Client: My target is a YhcH/YjgK/YiaL family protein from Shewanella: MILDSLANRHLYSNLHPRLKLALEFVATTDFSQLAKGVHKVDGDKLLAIINEYETKPQDQEMFEVHRRYADVQYVISGHEEFGYLPFHGQDADIAYDSERDFAKFDYEKHQHQAGFMPLNPGVFAIFFPGDMHMAATLDTPVAVRKVVMKVQLED

The starting minibinder is: SEVTEIKMVPLELPKEEKDELARRAREFGIPVAPDSDGRLVLFLNAASEKGRALIAVADANPDASDEELARKFREILQ

Predicted starting complex, target first:
């Protein structure tokens, strides 16, 4: 997992060519011109997903892992918190769904091993395949507009 | 429910031309990135007027050099 200022994105550009493109896409896009939904930036290898929602308390969300895609998450407007803990083979409460690319884990079972941190405009998070994470949380409902770049790391 | 496709256009250009085209693209809200080979990549969206115009120019000029295509793009991005 990476959490950093968008201004520092160049520190991570050499991790993968598609991560470089994803970070620059986030940094240079005027998101007022991108509609809610899925935008295929490079077929299924690089997607820009524009989501709009209200945050929910942590205990109303689940942790998840992905297997095929890394996430680059960036809040366009609003603010939220995300949770993170290392994945090391914990049993899923919802089995892996290969079409949606996730497995899910109950909040109560994992909350004491997780760190929760703010995700605000100007900051990005990267969740690699296998990072257990929970997004879109806050005790008070906040309207959020967020881009999630889905980045396929293997060809 | 809506899924769109973005056209990536990689251009190998001299540094000065690359920097100028990148500056113009940003002024019109067109995302740009350097790729691993140092080319300028424009991310063209058919949902916008400028994006459609650039896609049309790229499609109409499959044999143009990158410098020729960049000149045509700059004419649209003014």
């Amino acid at each position: 997992m990476i959490l950093d200022s968008l201004a520092n994105r160049h520190l991570y550009s050499n991790l993968h060519p598609r991560l470089k493109l994803a970070l620059e896409f986030v940094a240079t896009t005027d998101f007022s011109q991108l509609a809610k939904g899925v935008h295929k930036v490079d077929g299924d290898k690089l997607l820009a997903i524009i989501n709009e929602y209200e945050t929910k308390p942590q205990d109303q969300e689940m942790f998840e892992v992905h297997r095929r895609y890394a996430d680059v998450q960036y809040v366009i407007s609003g603010h939220e918190e995300f949770g993170y803990l290392p994945f090391h083979g914990q049993d899923a409460d919802i089995a892996y769904d290969s079409e949606r690319d996730f497995a899910k884990f109950d909040y109560e079972k994992h909350q004491h091993q997780a760190g929760f941190m703010p995700l605000n405009p100007g900051v990005f998070a990267i969740f690699f395949p296998g990072d257990m994470h929970m997004a879109a949380t806050l005790d008070t409902p906040v309207a959020v507009r967020k881009v999630v770049m889905k980045v396929q790391l293997e060809d | 429910s809506e899924v769109t496709e973005i056209k990536m256009v990689p251009l190998e250009l001299p540094k000065e031309e690359k920097d100028e085209l990148a500056r113009r693209a940003r002024e019109f809200g067109i995302p740009v990135a350097p790729d691993s080979d140092g080319r300028l990549v424009l991310f063209l969206n058919a949902a916008s007027e400028k994006g459609r115009a650039l896609i049309a120019v790229a499609d109409a000029n499959p044999d143009a050099s990158d410098e020729e295509l960049a000149r045509k793009f700059r004419e649209i991005l003014q």

How does it sit?

Consultant: Every structure and outcome here is computed, with no affinity measured. The binder's T4 and I6 form backbone hydrogen bonds with a target strand at V38 and K40. Its I6 and F43 both rest against the target's F25 and V41, while its residues 31 to 34 lie along the target helix carrying E24 and T28.

Client: Changing I to A at position 6 would impair recognition of the target. True?

Consultant: True, predicted recognition falls sharply. The binder's I6, in a loop, fits against the target's F25, H39 and V41. With alanine, no reliable binding arrangement emerges, probably because a methyl group cannot fill that hydrophobic space.

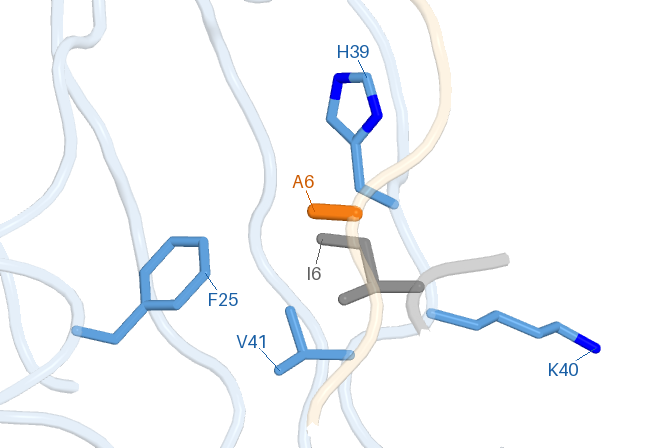
I to A at position 6 near target F25, H39, K40 and V41, with the old side chain gray, the new orange and target residues blue. Throughout, dashed lines are the polar contacts of just the one model drawn; a bond that most other predictions lack is treated as absent in the text.

Client: Does changing E to K at position 2, E to R at 5 and V to E at 32 strengthen or weaken the complex?

Consultant: It strengthens it in the prediction, so this mutant becomes the parent sequence. The changed residues actually lose contact: positions 2 and 5 leave the target's V38 and K40, and 32 loses its backbone hydrogen bond to T28. However, the binder shifts, and its M8 gains a backbone bond to target V41 and contact with L21. That may compensate, but no single change can take credit.

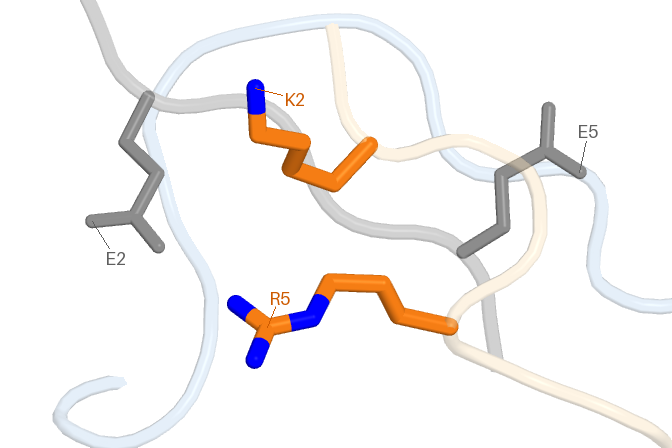
E to K at position 2 and E to R at 5.

Client: Does the mutant with A to E at position 56 lose affinity?

Consultant: Yes, much of its predicted affinity goes, with no dependable placement. A56, in the binder's second helix, has no regular target contact, so the interface doesn't explain this. Glutamate might disturb the binder's own fold.

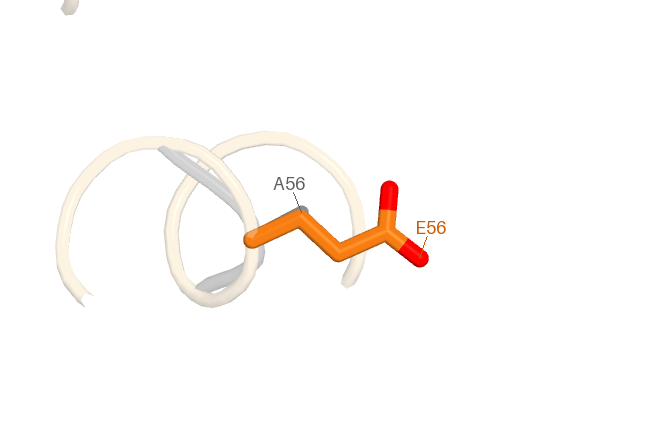
A to E at position 56.

Client: Does A to Y at position 47 outperform the parent sequence?

Consultant: No, it is predicted to underperform badly. The binder's loop residue A47 sits against target Q33, whereas the tyrosine mutant finds no convincing fit. The ring may be too bulky there.

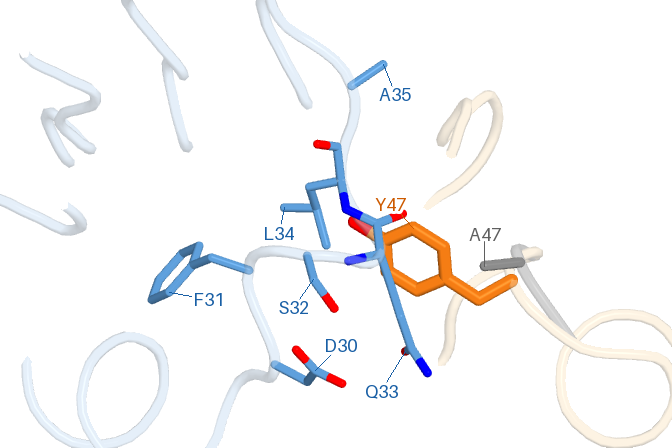
A to Y at position 47 near target residues D30 to A35.

Client: Is binding preserved with P to I at position 34?

Consultant: Preserved and improved, by prediction, making this the parent sequence. Proline, in the binder's third strand, only grazes target K20; isoleucine makes a backbone hydrogen bond to it. Removing proline's constraining ring plausibly lets the strand settle against the helix.

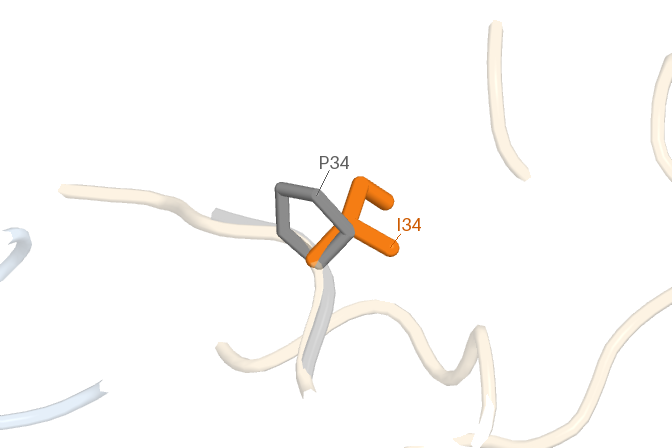
P to I at position 34.

Client: Is binding preserved, improved or reduced following F to M at position 43?

Consultant: Greatly reduced, in the model. Methionine, on the binder's fourth strand, keeps phenylalanine's contacts with target F25 and V41 and adds L21. But the binder moves, and its I6 loses target L34 and H39. A flexible chain may brace this patch less well than a flat ring.

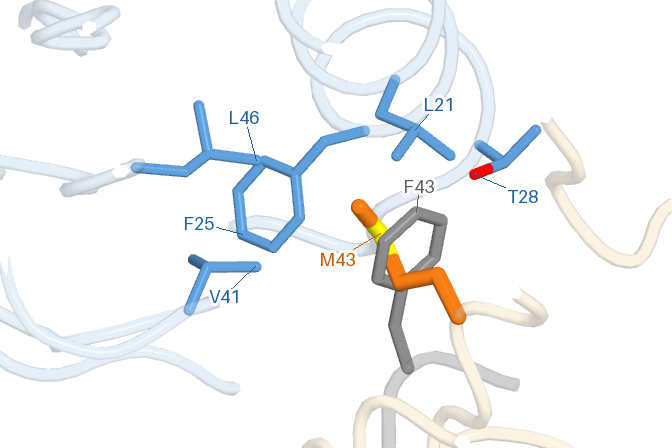
F to M at position 43 near target L21, F25 and V41.

Client: Changing R to E at position 5 and E to L at 32 would impair recognition. True?

Consultant: Not true; predicted recognition improves, and both enter the parent sequence. Where arginine had no lasting contact, glutamate brushes target K40, a suitable charge pairing. Leucine restores the backbone hydrogen bond to target T28. The binder's K2 also bonds to the backbone of target V38, and its V3 settles against V38 and K40. Either change could be responsible.

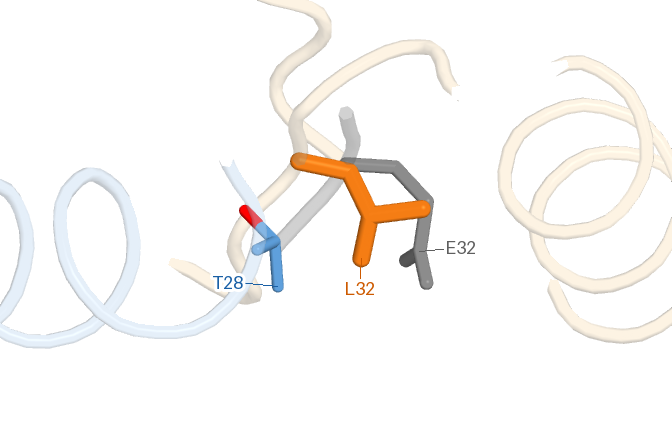
E to L at position 32 beside target T28.

Client: Does E to Q at position 5, with L to F at 32 and F to L at 43, strengthen or weaken the complex?

Consultant: It weakens the predicted complex severely, leaving no trustworthy arrangement. In the parent sequence, these positions meet target K40, T28 and the L21, F25 and V41 patch, respectively. Losing the ring at 43 is a suspect, given the methionine result, but it isn't isolated.

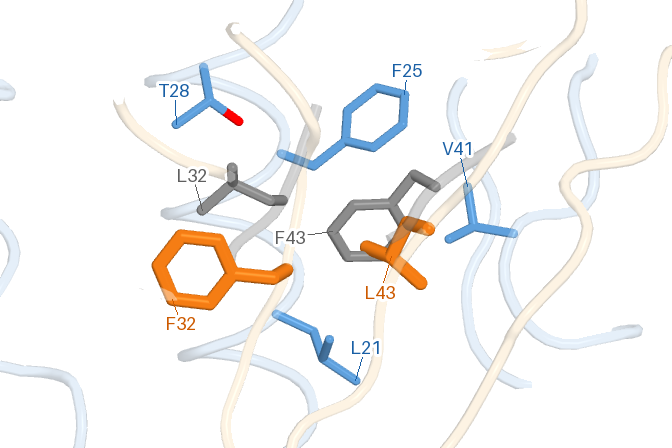
F to L at position 43 and L to F at 32 near target L21, F25, T28 and V41.

Client: Does the mutant with V to G at position 3, E to D at 5 and I to L at 6 lose affinity?

Consultant: Yes, the predicted loss is large. Glycine gives up valine's snug fit against target V38 and K40, and aspartate no longer reaches K40. Leucine keeps target F25 and adds L34, but loses H39, V41 and the backbone bond to K40. Backbone bonds to target V38 go too, suggesting that these changes together loosen the strand pairing.

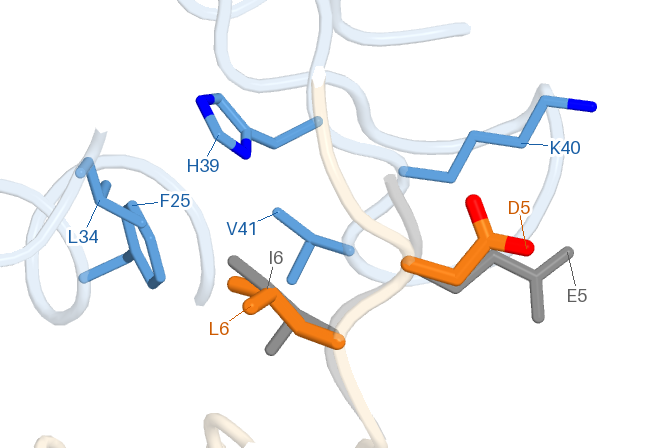
I to L at position 6 and E to D at 5 near target F25, L34, H39, K40 and V41.

Client: Does K to Q at position 2, with M to E at 8 and V to T at 41, outperform the parent sequence?

Consultant: No, it falls far short in the prediction, with no credible placement. In the parent sequence, K2 bonds to target V38, M8 lies against target D42, and the binder's own V41 skims target L21. Glutamate could repel D42, though the other changes may contribute.

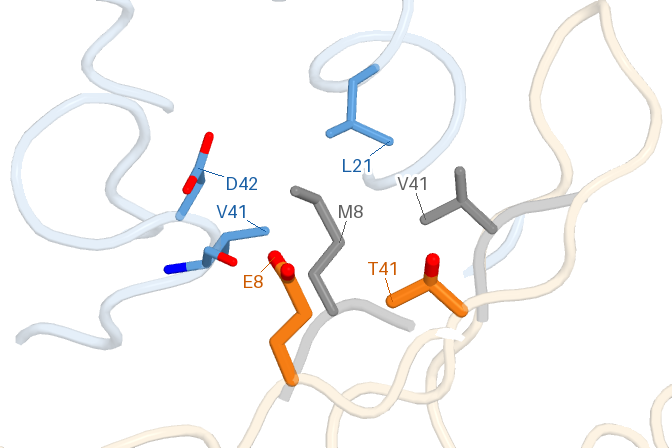
M to E at position 8 and V to T at 41 near target L21, V41 and D42.

Client: Is binding preserved with K to M at position 2, I to D at 6 and L to M at 32?

Consultant: No, predicted binding drops steeply. Positions 2 and 6 lose their steady target contacts, and 32 trades its bond to target T28 for a faint touch on E24. Aspartate is a likely culprit, since burying a charge against target F25 and V41 would be costly.

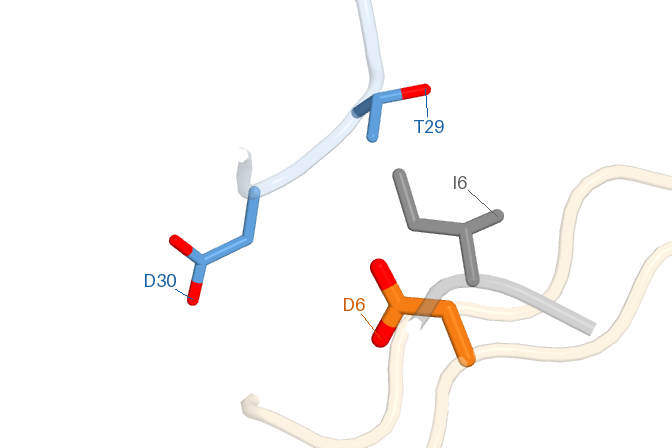
I to D at position 6, with target T29 and D30.

Client: Is binding preserved, improved or reduced following A to G at position 33, I to L at 34 and D to S at 35?

Consultant: Reduced, according to the prediction. Glycine loses most of alanine's contact with target E24. Leucine keeps the backbone bond to target K20 and adds one to E24, while serine, like aspartate, only grazes K20 and L21. Glycine's flexibility and missing methyl may outweigh the added bond.

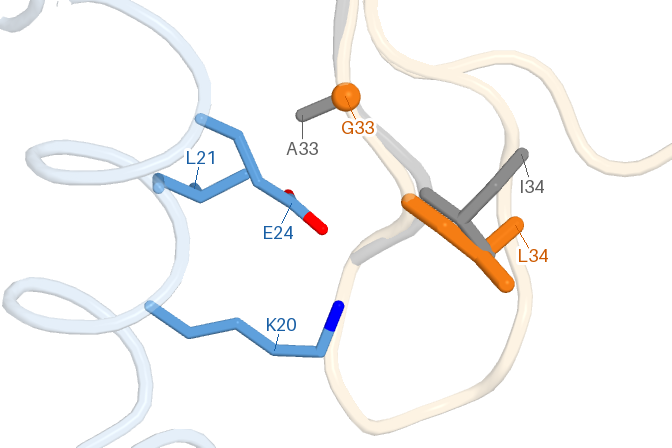
I to L at position 34 and A to G at 33 near target K20, L21 and E24.

Client: Changing V to A at position 3 and P to N at 31 would impair recognition. True?

Consultant: True, modelled recognition suffers heavily, and no reliable fit remains. The binder's V3 lies against target V38 and K40, and its loop residue P31 against T28 and T29. Both changes remove nonpolar surface, which may loosen both anchor points.

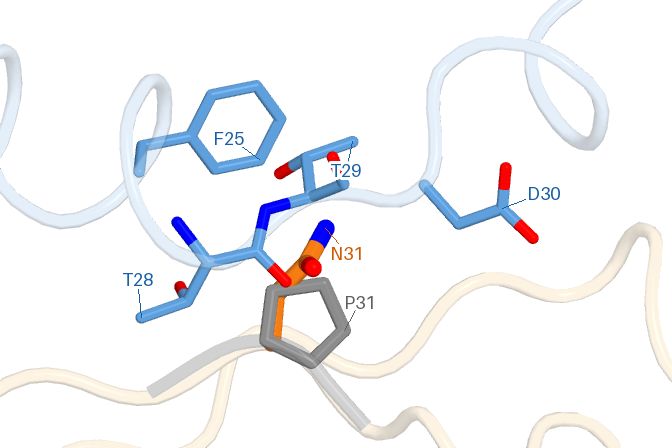
P to N at position 31 near target F25, T28, T29 and D30.

Client: Does I to T at position 6, with I to D at 34 and A to E at 47, strengthen or weaken the complex?

Consultant: It is predicted to weaken it greatly. Threonine retains target K40 and V41 but loses F25 and H39. Aspartate keeps the backbone bond to target K20, and position 47 goes from brushing target Q33 to resting on L34. The smaller, polar threonine probably underfills isoleucine's space, though it isn't tested alone.

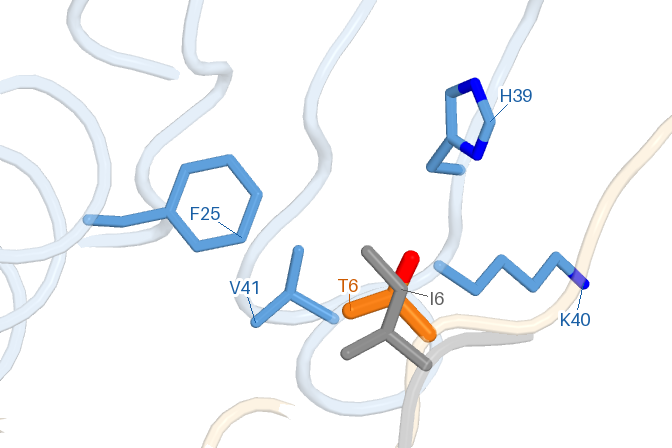
I to T at position 6 near target F25, H39, K40 and V41.

Client: Does the mutant with L to T at position 32 and A to R at 33 lose affinity?

Consultant: Yes, computed affinity falls a long way, with no dependable arrangement. The parent sequence's L32 bonds to target T28, and its A33 fits against E24. Arginine might pair with that glutamate, but could be too large for the space.

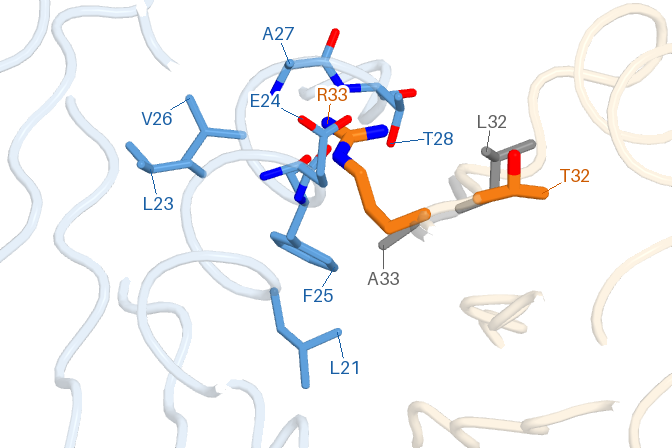
A to R at position 33 and L to T at 32 near target L21, E24, F25 and T28.

Client: Does T to N at position 4, with L to T at 32, outperform the parent sequence?

Consultant: No, they are predicted to perform alike, so the parent sequence stays. Asparagine keeps the hydrogen bonds to target V38, H39 and K40 and nestles against H39. Threonine keeps the backbone bond to target T28. Its tolerance here points toward arginine as the previous mutant's problem.

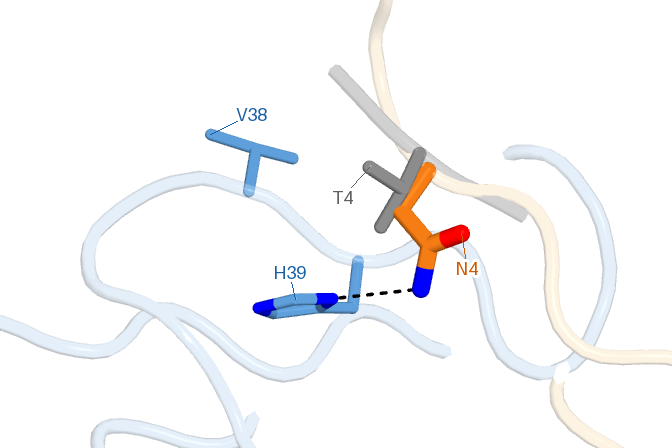
T to N at position 4 near target V38 and H39.

Client: Which design is best overall?

Consultant: The one carrying E to K at position 2, V to L at 32 and P to I at 34, predicted to bind far better than the start: SKVTEIKMVPLELPKEEKDELARRAREFGIPLAIDSDGRLVLFLNAASEKGRALIAVADANPDASDEELARKFREILQ

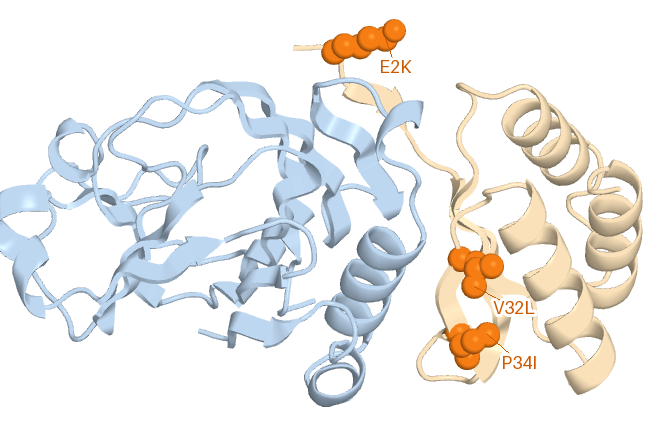
The final complex, with the target pale blue, the binder pale orange and side chains differing from the start as orange spheres.

Client: What does this target want from a binder?

Consultant: The predictions favor backbone pairing with target V38 and K40, supported by the binder's V3 and a small polar T or N at 4. They favor the binder's I6 and aromatic F43 over the target's hydrophobic F25 and V41. Along the target helix, they favor binder backbone bonds from 32 to T28 and from 34 to K20, with L or T at 32 and I rather than P at 34. Less certainly, they favor keeping the binder's M8, P31 and small A33.

They argue against shrinking or adding polarity at binder position 6, losing the ring at 43, placing a bulky ring at 47, or putting glutamate at 56, even though that position lies outside the interface.